# Reading an antibody interface on a RidA family protein

The binder covers a patch where two helices lie beside a stretch of loop. The target is a RidA family protein from Actinomycetes, and this patch mixes hydrophobic side chains, exposed glycines and charged groups.

Target sequence: MAGTTSTVDGVVTHVGDAYGQTLTAFGIALDALERCGSGPSDVVQARMYVTDMALQEEVGRAHRGLFGEVRPVATMVAVAGLAHPDHLVEVELTAYRDPA

The starting antibody Fv, heavy and light variable domains: VH: QVQLPESGPRLVKPSETLSLTCSVSGESITASLGAWTWIRQHPGKGLEWIGNIFSSGFADYSPSLKTRLTISIDTSKNQFYLRLNSATAADTAVYYCARWNLIVGDDGVYDFNFDVWGQGTTVTVSS VL: DIVMTQSPLSLPVTPGEPASISCRSSQSLLNDKGINFVDWYLQKPGQSPQLLIYLVSYRASGVPDRFSGSGSGTYFTLKISRVEAEDVGVYYCMQQFNGVFTFGQGTKVEIK

Predicted complex (target, then binder):
């Protein structure tokens, strides 16, 4: 599998907790990628859609915990809204593995 | 099976540093999707979360201990560590390491929680 | 910081009868909306804690259906529909928010 994207629409859990929602959403996305044969070290891009840029510090802290400071390439975008009113963040991960 | 034995001195003198090691066996410390955790239990009292560390080296600390606390990880040794400076009698407790991991219950609902615990090690802070 | 207060702290029970433990959070986590999530742990005598209930009401894998959780806002309840001898131990509620975890004081359940 050369390239795979996993997207998690926000979570209804951890209401009011952007850190908790981000960790849970990334955890679900990483679990899906691992079932497809990709590990966390194969992630090349992370995208975070937030309802308010004031959430940047908490969302970034979750990303840094899971992925460290440098990789993957990370983008955070403010959006007018997400599919559920309790969703503070939606995440998208793209993994790539060189064919053996 | 994943096991999390705790080790370190059982007696610590007041004002000295309390140092513990958790050795992860049964999986690589970098294979987990979550974090590695220290929790303690005071004599005749309840559980207290100390902190988490991710394989990235990033750590979250209990606000009440943060100024004295360092949690670190050595992925090459498959271990993570607790250092608590300036120990007092109030630090006497059973210390557990635990894995904070993505769980899926019988209803198919995902969350991170403490799914594996060590056996615990008693540390006494006394002259 | 958040304080989790359990009641009762000691709960003698008769096997076959129901039991109930409450847990109150000192603080609503969402602007007075009172939406919190609570987990429950059991520490049996001589053992490490084990997860029973997460996210208020979801049973962890392998937990018998006699255990149920409910609640909202700042008030949460763990119920055992028919207590068995193996259910003795100390029950803890826990709450997590912004990467910080707080346990209740524990409720010791023991056979009368």
């Amino acid at each position: 599998m050369a390239g795979t994207t996993s997207t998690v629409d926000g979570v209804v859990t951890h209401v009011g907790d952007a850190y908790g929602q981000t960790l849970t959403a990334f955890g679900i996305a990483l679990d899906a990628l691992e079932r497809c044969g990709s590990g966390p070290s194969d992630v090349v891009q992370a995208r975070m859609y937030v309802t308010d840029m004031a959430l940047q510090e908490e969302v970034g802290r979750a990303h840094r915990g899971l992925f460290g400071e440098v990789r993957p390439v990370a983008t955070m975008v403010a959006v007018a809204g997400l599919a559920h009113p309790d969703h503070l963040v939606e995440v998208e991960l793209t993994a790539y593995r060189d064919p053996a | 099976q994943v096991q999390l034995p705790e080790s370190g001195p059982r007696l610590v003198k007041p004002s000295e540093t309390l140092s513990l090691t958790c050795s992860v066996s049964g999986e690589s410390i970098t294979a987990s999707l979550g974090a590695w955790t220290w929790i303690r239990q005071h004599p005749g009292k309840g559980l207290e979360w100390i902190g988490n560390i991710f394989s990235s080296g990033f750590a979250d600390y209990s606000p009440s201990l943060k100024t004295r606390l360092t949690i670190s990880i050595d992925t090459s040794k498959n271990q993570f560590y607790l250092r608590l400076n300036s120990a007092t009698a109030a630090d006497t407790a059973v210390y557990y390491c635990a894995r904070w991991n993505l769980i899926v219950g019988d209803d198919g609902v995902y969350d991170f929680n403490f799914d594996v615990w060590g056996q615990g090690t008693t540390v006494t802070v006394s002259s | 910081d958040i304080v989790m207060t359990q009641s009762p702290l000691s709960l003698p029970v008769t096997p076959g009868e129901p039991a109930s433990i409450s847990c109150r959070s000192s603080q609503s986590l969402l602007n007075d909306k009172g939406i919190n999530f609570v987990d429950w742990y059991l520490q049996k005598p001589g053992q490490s804690p084990q997860l029973l209930i997460y996210l208020v009401s979801y049973r962890a894998s392998g937990v018998p259906d006699r255990f149920s959780g409910s609640g909202s806002g700042t008030y949460f309840t763990l119920k055992i529909s028919r207590v068995e001898a193996e259910d003795v131990g100390v029950y803890y509620c826990m709450q997590q928010f912004n990467g910080v975890f707080t346990f209740g004081q524990g409720t010791k359940v023991e056979i009368k």

Numbering is sequential along each chain. All structures and binding effects here are computed estimates that experiments would have to confirm. Each step makes one or two replacements in the working design, the best so far.

## The heavy chain along the helices

Problem: Heavy Tyr110 rests on target Ile28 and hydrogen-bonds to Asp31 and Arg35. How would the binder fare with Tyr110Arg?

Solution: Likely far worse than the starting design, with no reliable pose. Arginine may cover Ile28 poorly and be repelled by Arg35.

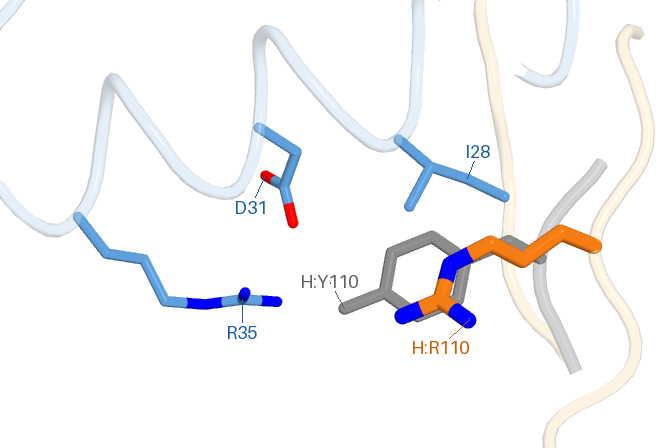
Heavy Tyr110Arg near target Ile28, Asp31 and Arg35, with the old side chain gray, the new one orange and target residues blue. Throughout, dashed lines are the polar contacts of just the one model drawn; the text goes by what most predictions agree on, which may be fewer bonds.

Problem: Heavy Phe54 packs against target Leu23, Gly65 and Leu66, while light Ile35 meets Val15. Do heavy Phe54Leu and light Ile35Val favour binding?

Solution: The prediction strongly disfavours the pair, and the docking is uncertain. Both remove hydrophobic bulk, but their effects cannot be separated.

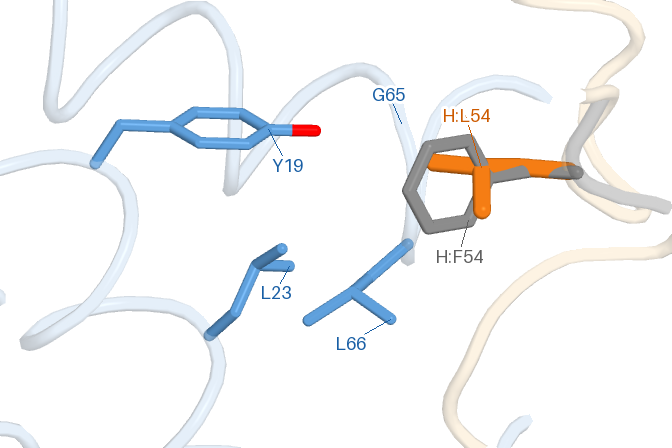
Heavy Phe54Leu near target Tyr19, Leu23, Gly65 and Leu66.

Problem: Heavy Ser56 hydrogen-bonds to the target backbone at Gly65, and heavy Trp100 lies against Leu23. Is binding gained or reduced with Ser56Gln and Trp100Val?

Solution: Greatly reduced in the model, which settles on no pose. Glutamine may be too long for that bond, or valine too small to reach Leu23.

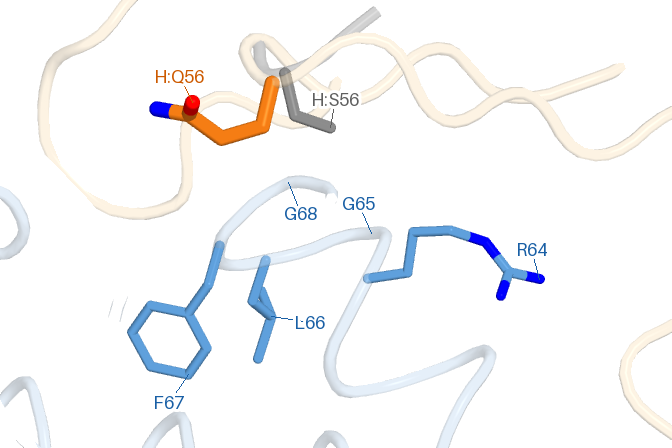
Heavy Ser56Gln, laid onto the earlier pose, beside target Arg64 through Gly68.

Problem: Heavy Ser56Gly alone removes the hydroxyl that bonds to target Gly65. Is it likely to hurt?

Solution: Yes, severely, and the predicted placement becomes unreliable. The short hydrogen bond probably matters, although glycine could also loosen the loop.

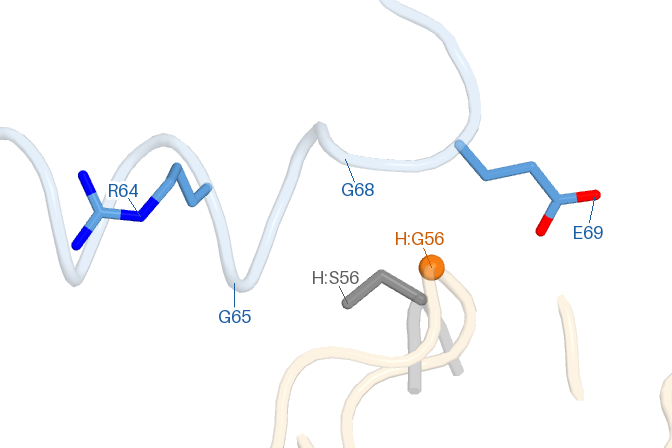
Heavy Ser56Gly near target Arg64, Gly65, Gly68 and Glu69.

## The target loop and its neighbours

Problem: Light Gln96 sits against target His14. How does Gln96Arg affect the favourability of binding?

Solution: It is predicted to fall sharply, leaving no trustworthy pose. A longer, positive side chain may crowd the histidine.

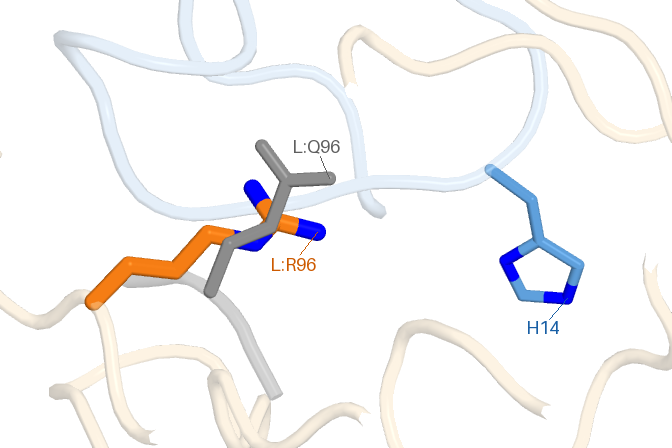
Light Gln96Arg beside target His14.

Problem: Light Asn98 makes backbone hydrogen bonds with target Asp17 and Arg61, plus a side-chain bond to Arg61. Light Gly99 grazes Tyr19 and Arg61. How would Asn98Thr with Gly99Lys fare?

Solution: Likely much worse than the working design, with the complex unresolved. Threonine might disturb those bonds, or lysine might bring unwelcome bulk and charge near Arg61.

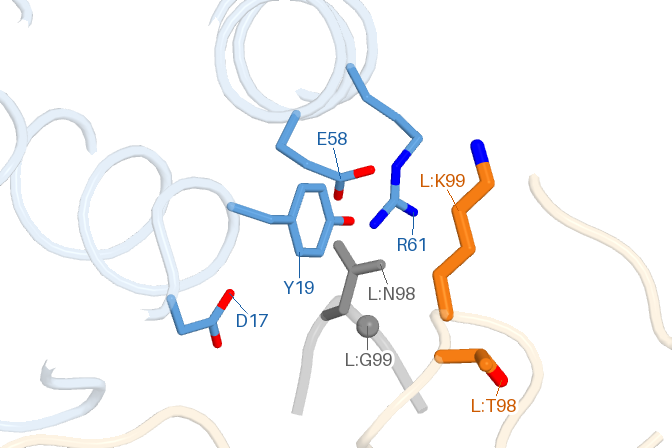
Light Asn98Thr and Gly99Lys near target Asp17, Tyr19, Glu58 and Arg61.

Problem: Heavy Asp111 packs against target His14 and hydrogen-bonds to it and Thr24. Light Leu30 has no stable target contact. Do heavy Asp111Glu and light Leu30Ile favour binding?

Solution: They heavily disfavour it in the prediction, and no clear arrangement emerges. Glutamate may overshoot its partners, though an indirect effect of isoleucine remains possible.

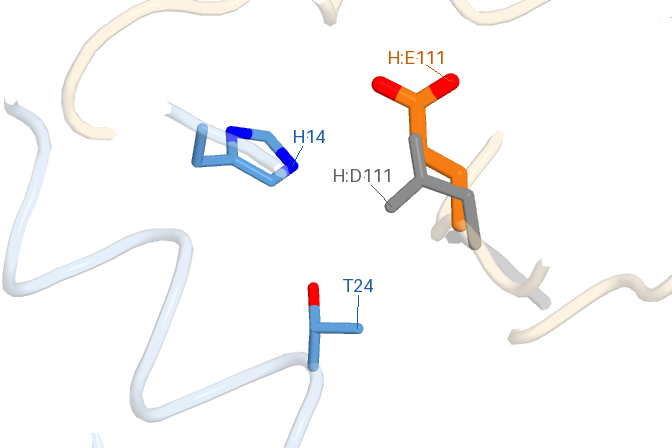
Heavy Asp111Glu near target His14 and Thr24.

## The helix face around target Gly27

Problem: Heavy Leu102 lies over target Gly27 and Asp31. Is binding gained or reduced with Leu102Phe?

Solution: A gain is predicted, and Phe102 enters the working design. The ring covers Gly27 and Ile28, plausibly because glycine leaves room for a flat group against the helix. The gain comes despite heavy Tyr110 losing its bonds to Asp31 and Arg35, and heavy Asp111 its packing on His14.

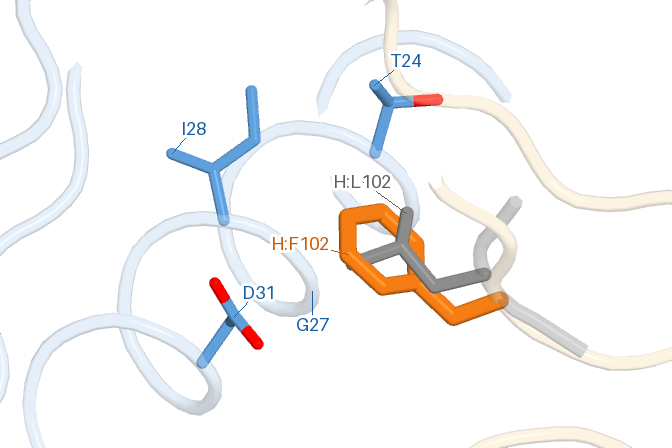
Heavy Leu102Phe near target Thr24, Gly27, Ile28 and Asp31.

Problem: Heavy Phe112 now contacts target Leu23 and Thr24. Is Phe112Tyr likely to hurt?

Solution: No, predicted binding stays about the same, so Phe112 remains. Tyrosine keeps the packing and bonds to the Leu23 backbone, while heavy Asp111 packs on His14 again. The new bond may only repay the cost of taking the hydroxyl out of water.

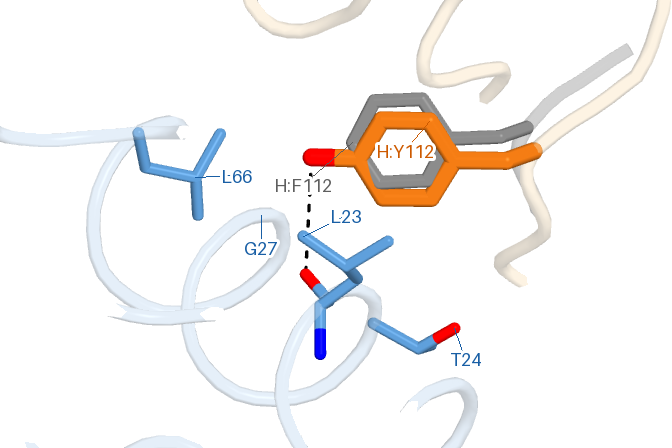
Heavy Phe112Tyr near target Leu23, Thr24, Gly27 and Leu66.

Problem: Heavy Leu33 leans on target Leu30. How does Leu33Glu affect the favourability of binding?

Solution: The estimate drops steeply, and the binder's position is in doubt. A carboxylate probably suits neither the leucine nor nearby target Asp31 and Glu34.

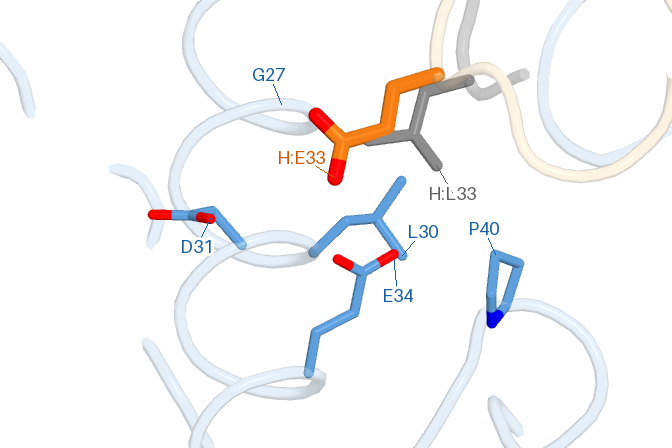
Heavy Leu33Glu near target Gly27, Leu30, Asp31, Glu34 and Pro40.

## The two flanks of the site

Problem: Light Phe37 covers target Thr13 and Val15, and light Gly99 just brushes Tyr19 and Arg61. How would Phe37Leu with Gly99Leu fare?

Solution: Likely far below the working design, without a dependable pose. Losing the ring could weaken packing, while leucine at 99 could crowd the interface.

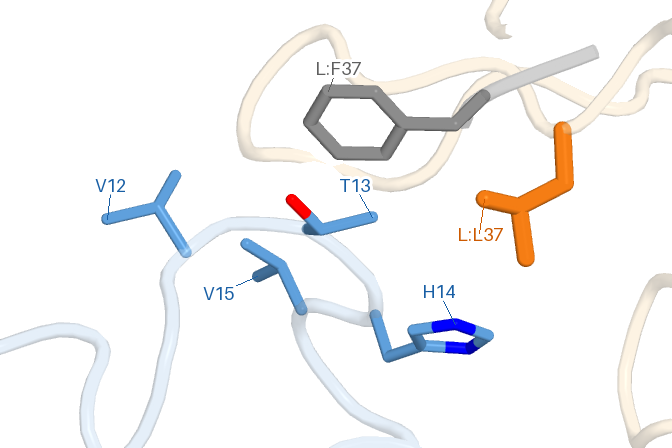
Light Phe37Leu near target Val12, Thr13, His14 and Val15.

Problem: Heavy Phe54 spans target Leu23, Gly65 and Leu66. Does Phe54Asp favour binding?

Solution: It is expected to disfavour it strongly, and the model cannot place the binder securely. Aspartate gives up the ring's coverage and presumably puts charge on a greasy patch.

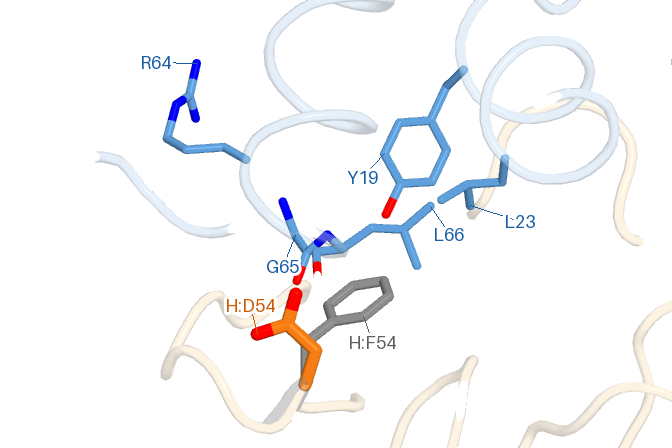
Heavy Phe54Asp, laid onto the earlier pose, near target Tyr19, Leu23, Arg64, Gly65 and Leu66.

Problem: Heavy Ser56 bonds to the backbone of target Gly65, and heavy Tyr110 still touches Ile28. Is binding gained or reduced with Ser56Asp and Tyr110Pro?

Solution: Much reduced, by prediction, with no convincing complex. Aspartate cannot donate serine's hydrogen bond, and proline may reshape the loop; either could be responsible.

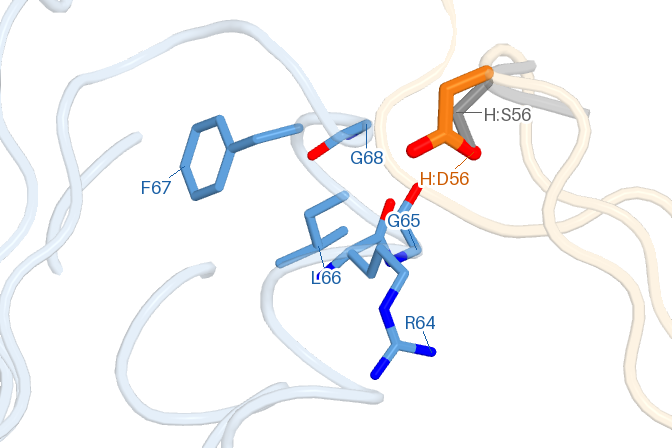
Heavy Ser56Asp, laid onto the earlier pose, beside target Arg64 through Gly68.

## Heavy CDR3 and light CDR1

Problem: Neither heavy Asn101 nor light Gly34 touches the target consistently. Are heavy Asn101Arg and light Gly34Ser likely to hurt?

Solution: No, they are predicted to help, and both join the working design. Arg101 still makes no steady contact, and Ser34 only skims target Val15 and Gly16. Elsewhere, heavy Leu33 adds packing on Gly27 and Leu66, light Phe37 on His14, and light Lys33 loses a salt bridge to target Asp86. The benefit may be an indirect settling of the loops, and neither replacement can be credited alone.

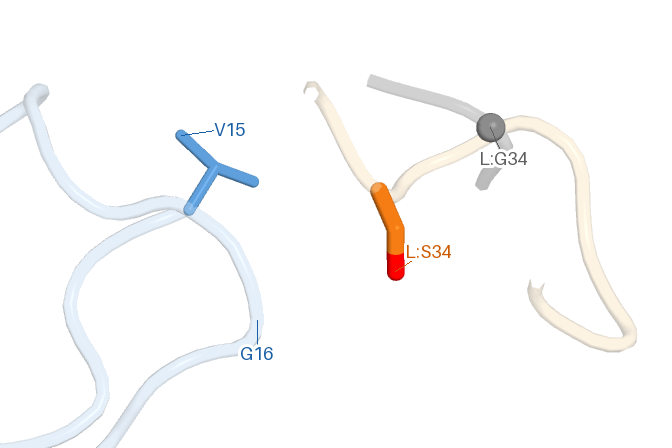
Light Gly34Ser near target Val15 and Gly16, with the old binder laid onto the new pose.

Problem: Heavy Phe102 covers target Gly27 and Ile28. How does Phe102Glu affect the favourability of binding?

Solution: It goes down in the model, so Phe102 stays. The pose shifts, with glutamate packing on His14 and bonding to it and Thr24. Heavy Ser56, Trp100 and Tyr110 pick up target Phe67, Tyr19 and Thr13, respectively, but heavy Leu33 leaves Leu30 and heavy Phe54 leaves Leu23 and Leu66. The new contacts apparently cannot replace that hydrophobic fit.

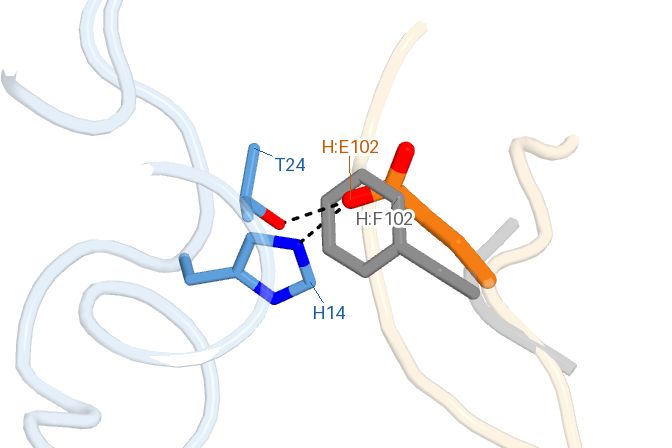
Heavy Phe102Glu near target His14 and Thr24, with the old binder laid onto the new pose.

## Around target Arg61

Problem: Light Lys33 barely reaches target Val15, and light Gly99 makes only glancing contact with Tyr19 and Arg61. How would Lys33Leu with Gly99Arg fare?

Solution: Likely far worse than the working design, with the docking unsettled. Such faint contacts explain little, though position 99 may lack room or need glycine's flexibility.

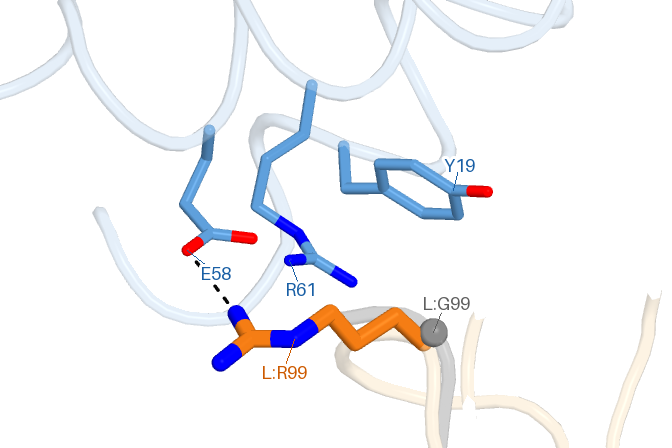
Light Gly99Arg near target Tyr19, Glu58 and Arg61.

Problem: Heavy Phe54 packs on target Leu23, Gly65 and Leu66, while light Asn98 bonds to Asp17 and Arg61. Do heavy Phe54Val and light Asn98Arg favour binding?

Solution: The computed result strongly disfavours them. Valine reaches only Gly65, and arginine packs on Glu58, keeping just the backbone bond to Arg61. Heavy Phe102 and Val109 gain target Asp31 and Val8, but heavy Ser56 loses its Gly65 bond, heavy Trp100 leaves Leu23 and light Phe37 leaves Val15. Either replacement could be loosening the interface.

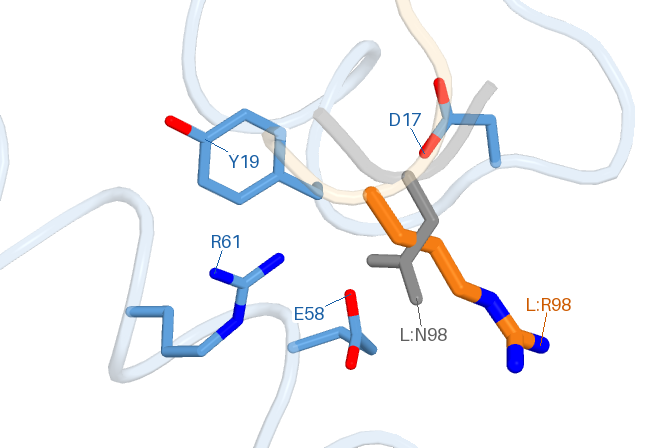
Light Asn98Arg near target Asp17, Tyr19, Glu58 and Arg61.

## What this target wants

The best design carries heavy Leu102Phe, heavy Asn101Arg and light Gly34Ser. It is predicted to bind far better than the start, with moderate confidence in the modelled interface.

Final sequence: VH: QVQLPESGPRLVKPSETLSLTCSVSGESITASLGAWTWIRQHPGKGLEWIGNIFSSGFADYSPSLKTRLTISIDTSKNQFYLRLNSATAADTAVYYCARWRFIVGDDGVYDFNFDVWGQGTTVTVSS VL: DIVMTQSPLSLPVTPGEPASISCRSSQSLLNDKSINFVDWYLQKPGQSPQLLIYLVSYRASGVPDRFSGSGSGTYFTLKISRVEAEDVGVYYCMQQFNGVFTFGQGTKVEIK

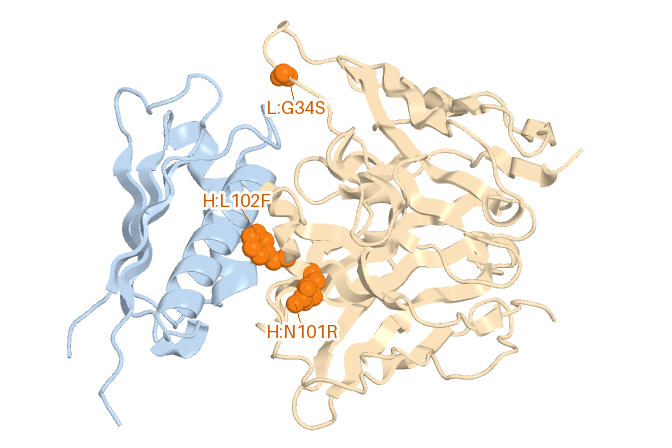
The final complex, with the target pale blue, the binder pale orange and side chains that differ from the start as orange spheres.

The predictions favour hydrophobic cover on the helices: heavy Phe102 over target Gly27 and Ile28, heavy Phe54 over Leu23, Gly65 and Leu66, and heavy Leu33 against Leu30. Heavy Trp100, Tyr110 and Phe58 extend this aromatic surface, and heavy 112 accepts phenylalanine or tyrosine. Light Ile35 and Phe37 cover the target loop around Val15.

They also favour keeping compact polar partners: heavy Ser56 for the Gly65 backbone, heavy Asp111 and light Gln96 at His14, and light Asn98 at Asp17 and Arg61. Heavy Asp60 bonds to Tyr19 and forms a salt bridge with Arg61, but is never varied.

The predictions argue against acids at heavy 33, 54 and 102, arginine at heavy 110 or light 96, and removing the hydroxyl at heavy 56. Shrinking heavy Phe54 to a smaller hydrophobic residue or enlarging light Gly99 also looks risky, though that evidence comes only from paired replacements.